# Mutations in a minibinder against a Nonomuraea DUF3168 protein

The target was a DUF3168 domain-containing protein from Nonomuraea: MTWLDSRPLVNAIIAVVDAALPNTIGVYWGGAPQGVAVPYAVLYPDVGMESPADRSLSDDVPNDLLFQVTSVGSTAEQAVLVADKVAAALLDAVPAVAGRRVRPIRHEGSQPVRRDDVSTELFFATAQFLARSEAA

The starting binder was: MKRRLSPEELERHVERMERRAEAVRRRGGSNEDLNREFDRFIREEGEDVDEDSLLEISVEFNEFKRR

Predicted starting complex, target first:
């Protein structure tokens, strides 16, 4: 029995988002570098295999990867523009991962744009997605 | 359905955006005033503009604020 490595799927998802954004707008895993130019997006994958029932089974069981994308702008409109592009790119996307059959990505939720309480010059909008996959 | 802007159309949008932002700055407007003007510009001038062009305009506005 082999524990599923989620890194190839996360990288494939990042590639989908990165391809949908202008080259001047970065997509980052788990946090943006200090001083990075606004606007940008950050992907926060839940690196655990989310379902406890799925962890008790063989790797031929569907694997669920929940992840969040935070879209950041210096105005509310900028953050929303990034968030709209991200959602359009991810909804029903089928990332290519060797050895996996990935189902179309689903939208799980979103939160309205908000000003950052600490960096008050920044606005962000968050959305949650699900990438389900199985052995091909 | 939104159209992708030509390079010339994009340049004109950026010039209009920068003119509106300059007027706010000349009146002594704050960064918050600039941000509100940018958001108004997007709502007024960007309705039929593709999102990639709007994001490029956003990058140009962020550069303007740093000048």
């Amino acid at each position: 029995m082999t524990w599923l490595d989620s890194r190839p799927l996360v990288n494939a998802i990042i590639a989908v988002v990165d391809a949908a954004l202008p080259n001047t707008i970065g997509v980052y895993w788990g946090g943006a570098p200090q001083g990075v130019a606004v606007p940008y997006a950050v992907l926060y994958p839940d690196v655990g295999m989310e379902s406890p029932a799925d962890r008790s089974l063989s790797d031929d069981v569907p694997n669920d990867l929940l992840f969040q994308v935070t879209s950041v702008g210096s105005t509310a409109e900028q953050a929303v523009l990034v968030a709209d592009k991200v959602a359009a790119a991810l909804l029903d996307a089928v990332p290519a991962v060797a050895g996996r059959r990935v189902r179309p990505i689903r939208h799980e939720g979103s939160q309205p744009v908000r000003r950052d309480d600490v960096s008050t010059e920044l606005f962000f909008a968050t959305a949650q997605f699900l990438a389900r996959s199985e052995a091909a | 359905m939104k159209r992708r802007l030509s390079p010339e159309e994009l340049e004109r949008h950026v010039e209009r955006m920068e003119r509106r932002a300059e007027a706010v700055r000349r009146r002594g407007g704050s960064n918050e005033d600039l941000n509100r003007e940018f958001d108004r510009f997007i709502r007024e001038e960007g309705e039929d503009v593709d999102e990639d062009s709007l994001l490029e305009i956003s990058v140009e506005f962020n550069e303007f604020k740093r000048r």

All structures and binding effects described here were computed, and none was observed in an experiment.

1. The first mutant carried Phe38Leu, and its interface with the target was predicted to be far less stable than that of the starting design. In the binder's second helix, Phe38 had rested against target Thr75 and Gln78. With leucine there, the binder could not be placed reliably on the target, so there were no new contacts to inspect. Leucine is hydrophobic too, but it is smaller and branched, and it probably could not cover the surface that the flat ring had covered. The starting design remained the incumbent, the best so far.

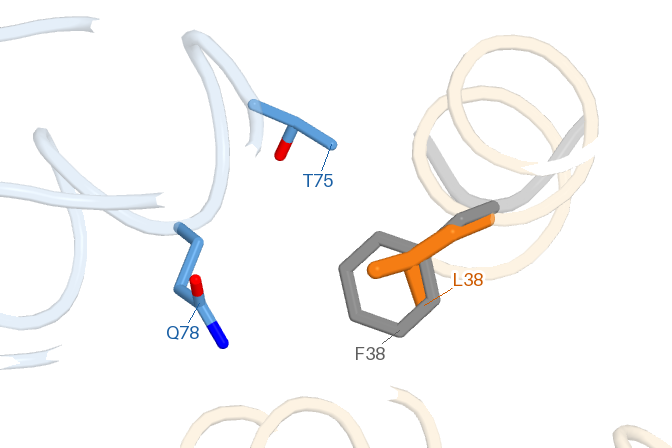
Binder mutation Phe38Leu beside target Thr75 and Gln78, with the old side chain in gray, the new one in orange and the target's residues in blue. These views use one predicted model apiece and draw its polar contacts as dashes; the discussion ignores those that don't recur across predictions.

2. The Glu32Asp mutant was predicted to bind the target better than the incumbent. Binder Glu32, in the second helix, had formed a salt bridge with Arg115 in a target loop, and aspartate kept that pairing. The contacts alone therefore did not explain the gain. One possibility is that aspartate, being shorter by a methylene group, delivered the same charge with less flexibility to give up on binding. This mutant became the incumbent, and Asp32 was carried forward.

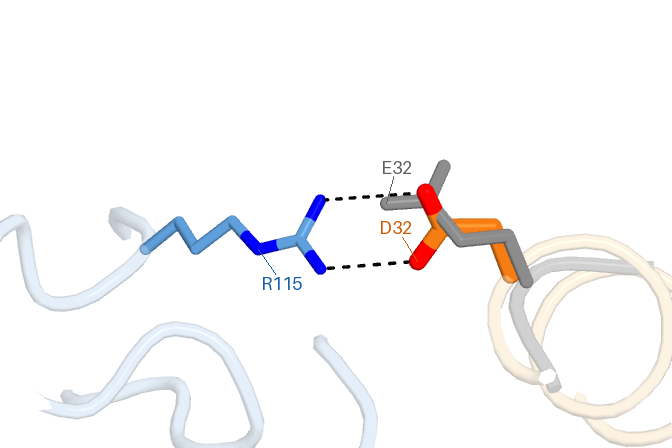
Binder mutation Glu32Asp with target Arg115.

3. Phe38Leu came next, this time alongside Asp32, and by the model's reckoning it gave a far weaker binder than the incumbent. The ring's contacts with target Thr75 and Gln78 again gave way to an uncertain arrangement of the two proteins. Evidently the gain at binder position 32 could not make up for losing the aromatic side chain, and Phe38 stayed.

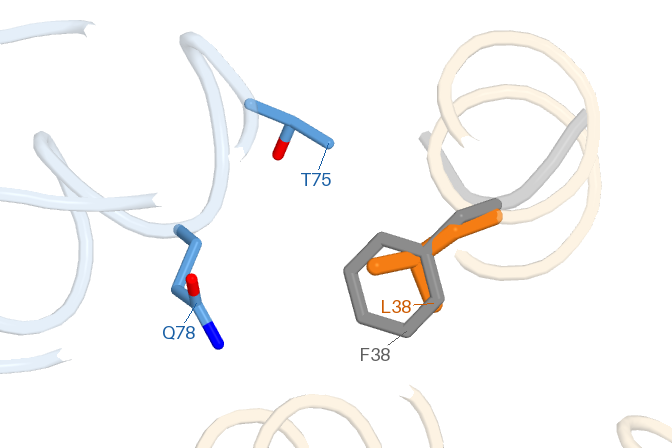
Binder mutation Phe38Leu with target Thr75 and Gln78.

4. With Asp39Ser and Leu55Ala together, predicted binding worsened sharply. Binder Asp39, in the second helix, had hydrogen-bonded to target Thr75 and lain against Glu77. Binder Leu55, in the third, had occupied a hydrophobic patch formed by target Pro22, Ile25, Leu81 and Val82. No trustworthy complex emerged for the mutant. Alanine would leave much of that patch uncovered, and serine might not reach the hydrogen-bond partner, so either mutation could have been responsible. Neither was kept.

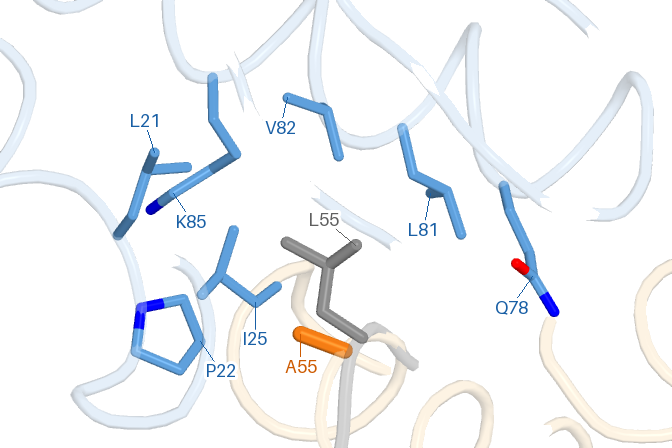
Binder mutation Leu55Ala, overlaid on the earlier design's pose, among target residues including Pro22, Ile25, Leu81 and Val82.

5. What happened with Glu11Arg and Asn31Arg was that predicted binding went up. Binder position 11, in the first helix, made no lasting contact with the target before or after. Asn31, in the second helix, had made none either, but arginine there formed a salt bridge with Glu121 in a target loop. Its long, positive side chain thus added a second charge pair next to the one between binder Asp32 and target Arg115. That bridge was the likeliest explanation, although the two mutations were not separated and Arg11 might have contributed indirectly. Both passed into the new incumbent.

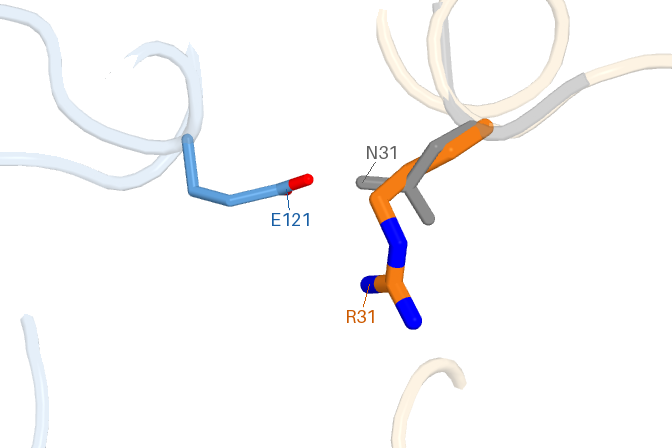
Binder mutation Asn31Arg with target Glu121.

6. With Phe38Arg and Glu51Asn in place, the binder was expected to hold the target far less well. Binder Glu51, in the third helix, had leaned on target Leu81 and Lys85 while sitting near the like charge of Asp84. Asparagine removed that charge but also shortened the side chain, and arginine put a flexible, charged group where the ring had met target Thr75 and Gln78. The model found no convincing way to seat this mutant. Given the Phe38Leu results, losing the ring was a reasonable suspect, but the effect of Asn51 remained unknown. The incumbent stood.

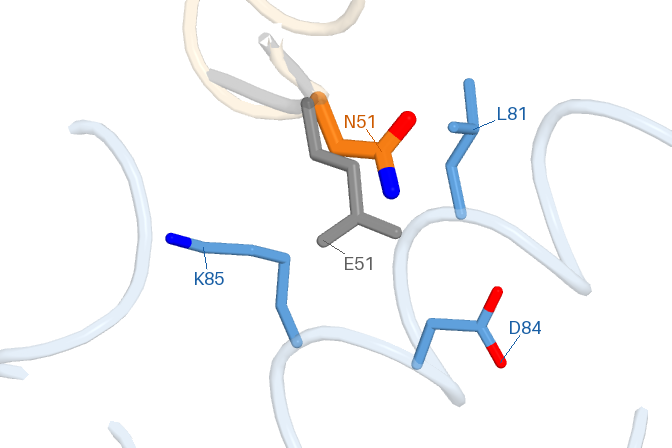
Binder mutation Glu51Asn, overlaid on the earlier design's pose, with target Leu81, Asp84 and Lys85.

7. After Glu51Ile and Glu56Pro, the modelled interface was far less stable than the incumbent's. Binder Ile51 lay against target Leu81, Asp84 and Lys85, binder Leu55 gained contacts with target Val82 and Lys85, and position 56 had no steady partner in either design. These contacts offered little reason for the loss. However, position 56 lay within the binder's third helix, where proline, lacking a backbone amide hydrogen, could have disturbed the helical hydrogen bonds. This pair alone could not settle the cause, and both mutations were dropped.

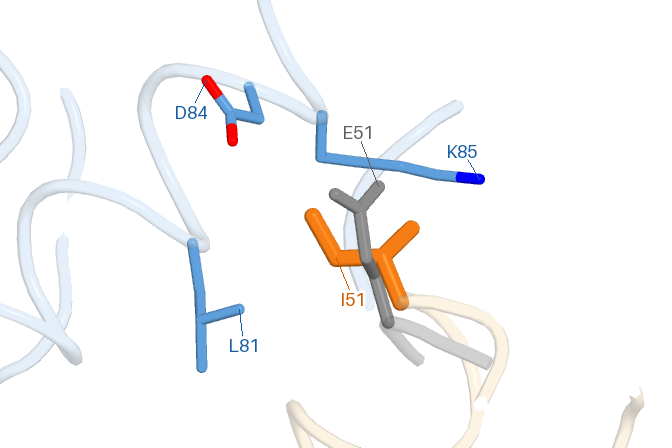
Binder mutation Glu51Ile with target Leu81, Asp84 and Lys85.

8. The mutant with Met1His and Arg4Lys was predicted to bind about as well as the incumbent. Both positions lay in the loop at the binder's amino terminus, and neither engaged the target consistently with its old or new side chain. An unchanged outcome was in keeping with mutations outside the interface. The incumbent was retained without them.

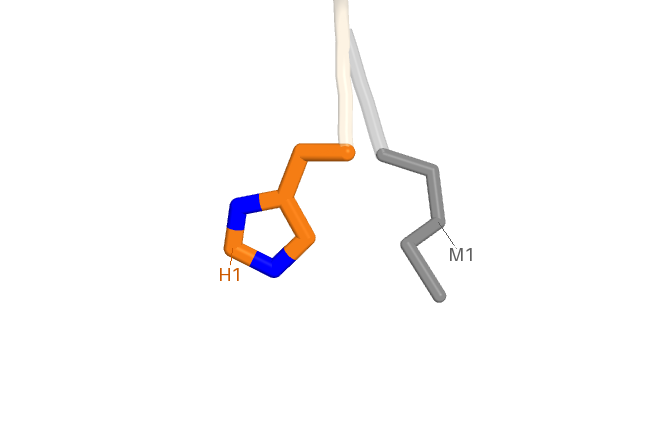
Binder mutation Met1His, with no target residue near enough to be drawn.

9. By the model's reckoning, Glu51Met made a weaker binder than the incumbent. Methionine touched target Asp84 and Lys85 but lost glutamate's contact with Leu81. Elsewhere, binder Leu55 picked up target Val82 and Lys85, and binder Val59 met target Thr24. So removing an apparent charge clash with Asp84 did not help, even with extra packing nearby. Glutamate may have earned its place through attraction to the positive Lys85, through its fit against Leu81, or by stabilizing the start of its own helix. Glu51 stayed.

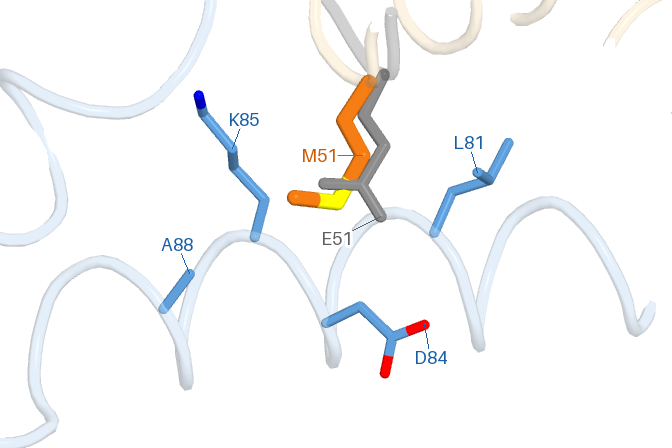
Binder mutation Glu51Met with target Leu81, Asp84, Lys85 and Ala88.

10. With Glu56Pro alone, computed binding worsened greatly. Binder Glu56 had had no regular contact with the target, and proline only grazed target Pro22. Binder Leu55 gained target Val82, while binder Glu51 lost target Leu81. Those shifts suggested that proline had distorted the third helix and moved the side chains that did the binding. The mutation was discarded. It was also damaging enough to account for the seventh mutant, which left the effect of Ile51 there unresolved.

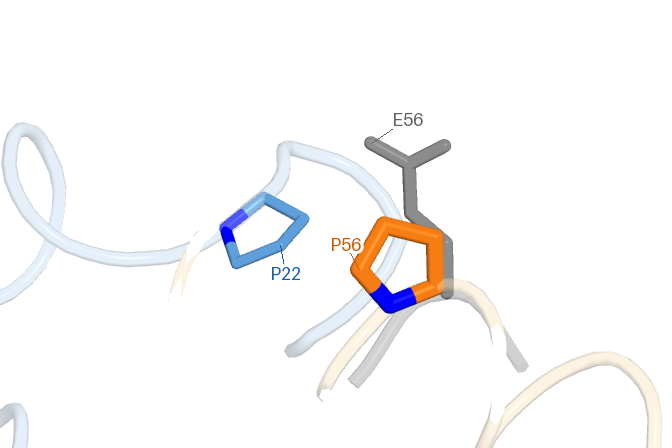
Binder mutation Glu56Pro with target Pro22.

11. What Ser58Asn did to predicted binding was to send it steeply down. Binder Ser58, in the third helix, had sat against target Gln78, a residue also contacted by binder Phe38 and Asn62. The mutant's position on the target could not be determined with confidence. Asparagine is polar like serine but bulkier, and it plausibly crowded a spot where the two proteins fitted closely. Ser58 was retained.

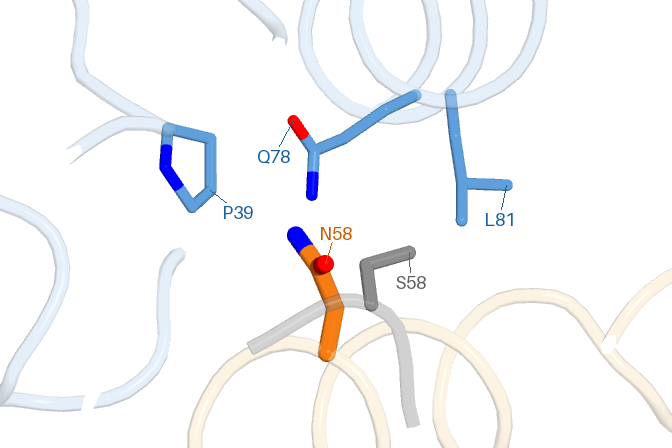
Binder mutation Ser58Asn with target Pro39, Gln78 and Leu81.

12. With Ala21Leu and Arg31Asn in place, the binder was expected to bind far worse than the incumbent. Returning binder position 31 to asparagine removed the salt bridge to target Glu121, while position 21, in the first helix, stayed out of steady contact. Binder Phe38 also lost target Gln78, and binder Glu51 lost target Leu81 and Lys85, although binder Leu55 and Val59 gained some packing. The result fitted a useful role for Arg31, but the larger leucine might also have shifted the binder's helices against one another. Neither mutation was carried forward.

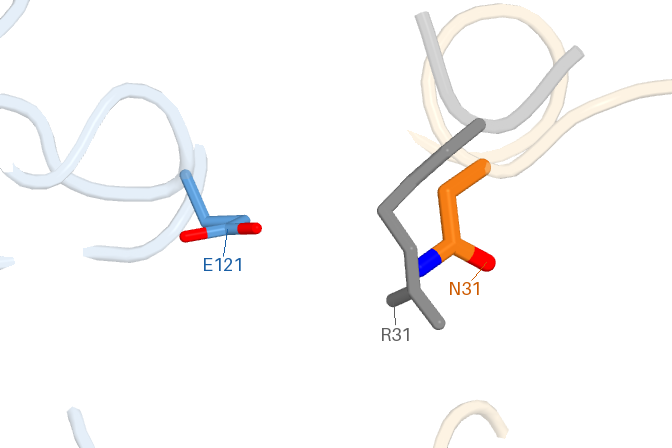
Binder mutation Arg31Asn with target Glu121.

13. The interface after Ile42Ala was computed to be much less stable. Binder Ile42, in the second helix, had only brushed target Glu77, and alanine actually settled against it. New hydrogen bonds joined binder Asp39 to the backbone of target Glu77, and binder Ser58 to target Gln78. Yet binder Phe38 came away from target Thr75 and Gln78, and binder Glu51 from target Lys85. Isoleucine's bulk probably supported Phe38, one helical turn away, or set the angle at which the helix met the target. The incumbent kept Ile42.

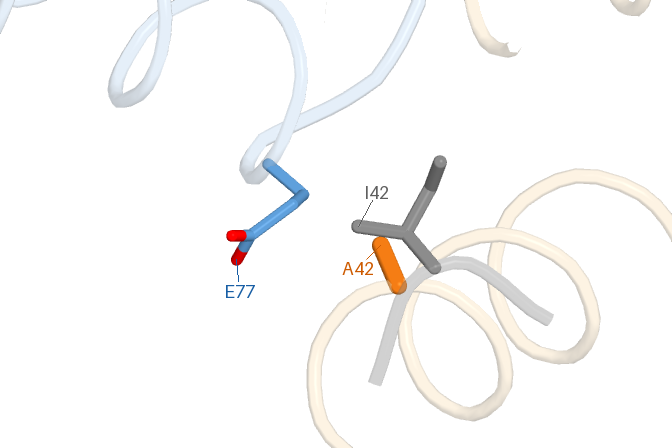
Binder mutation Ile42Ala with target Glu77.

14. The mutant combining Leu54Pro and Val59Met was predicted to bind far more weakly. In the binder's third helix, Leu54 had made a hydrophobic contact with target Leu81, and Val59 had lightly touched target Thr24 and Pro39. No dependable bound structure was obtained. Proline could have both removed the leucine contact and bent the helix, though a poor fit of the longer methionine could not be excluded. Both were set aside.

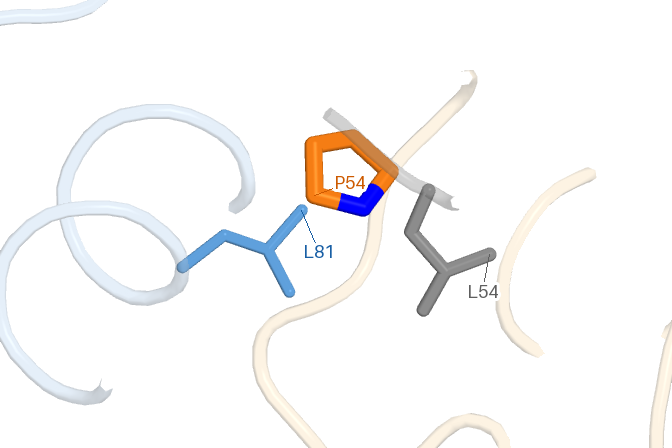
Binder mutation Leu54Pro, overlaid on the earlier design's pose, with target Leu81.

15. In the model's estimation, Phe38Thr with Ile42Arg gave a much weaker binder than the incumbent. These neighbours on the binder's second helix had presented a hydrophobic surface toward target Thr75, Gln78 and, marginally, Glu77. With a small polar residue and a long charged one in their places, the binding arrangement was left uncertain. Any attraction between binder Arg42 and target Glu77 was apparently insufficient. Both positions had already proved sensitive on their own, so neither could take sole blame, and the incumbent was unchanged.

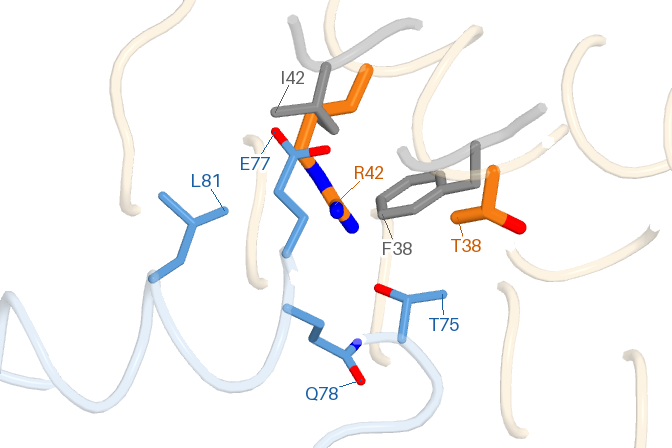
Binder mutations Ile42Arg and Phe38Thr with target Thr75, Glu77, Gln78 and Leu81.

16. With Asp39Asn and Asn62His, predicted binding worsened severely. Binder Asn62, in the third helix, had hydrogen-bonded to the backbone of target Val38 and to Ser74 and Gln78, while binder Asp39 had bonded to target Thr75. The mutant yielded no credible complex. Histidine's larger ring probably could not reproduce the geometry of the amide, and neutral Asn39 may have been a poorer hydrogen-bond acceptor than aspartate. Their effects could not be told apart, and neither was adopted.

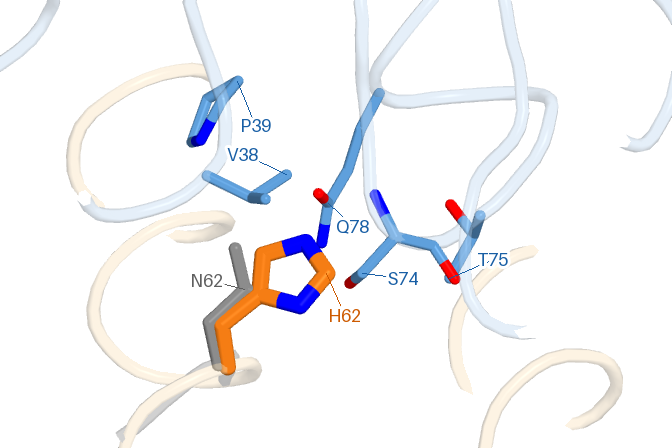
Binder mutation Asn62His, overlaid on the earlier design's pose, with target Val38, Pro39, Ser74, Thr75 and Gln78.

The best design overall was the fifth mutant, which carried Glu11Arg, Asn31Arg and Glu32Asp. Its interface was modelled with confidence, and it was predicted to bind far better than the starting design.

Its sequence was: MKRRLSPEELRRHVERMERRAEAVRRRGGSRDDLNREFDRFIREEGEDVDEDSLLEISVEFNEFKRR

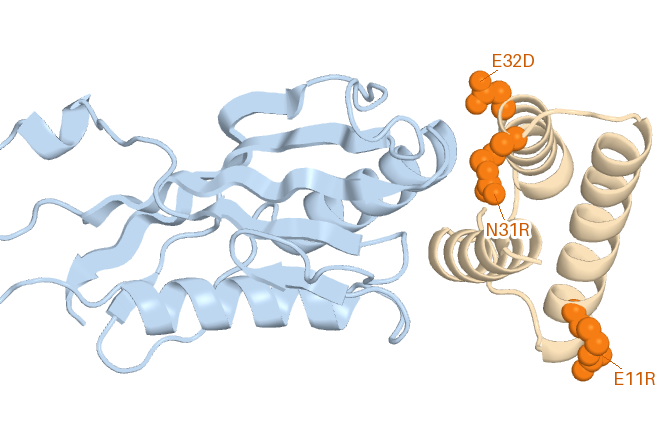
The whole final complex, with the target in pale blue, the binder in pale orange and the side chains that differ from the start as orange spheres.

For this target, the predictions favored a binder that presented two intact helices. On the binder's second helix, they favored arginine at 31 facing target Glu121, a gain seen only together with Arg11, and aspartate over glutamate at 32 facing target Arg115. They also favored an aromatic ring at 38 against target Thr75 and Gln78, with a bulky hydrophobic neighbour at 42. On the third helix, they preferred glutamate to methionine at 51 and a small serine to asparagine at 58.

Other binder positions carried the modelled interface but were never changed alone, so their requirements were less certain. Leu54 and Leu55 covered the hydrophobic patch around target Leu81, and Asp52 paired with target Lys85. Binder Asn35, Asp39, Asn62 and Lys65 together supplied hydrogen bonds to target Val38, Ser74, Thr75 and Gln78.

The predictions disfavored replacing Phe38, shrinking Ile42, enlarging Ser58 and putting proline in the third helix, even at a position without a steady target contact. Several poorer mutants gained contacts, so a new contact alone was a weak guide. What the predictions rewarded was tuning the charge pairs with the target's loop residues while preserving the central packing and hydrogen bonds.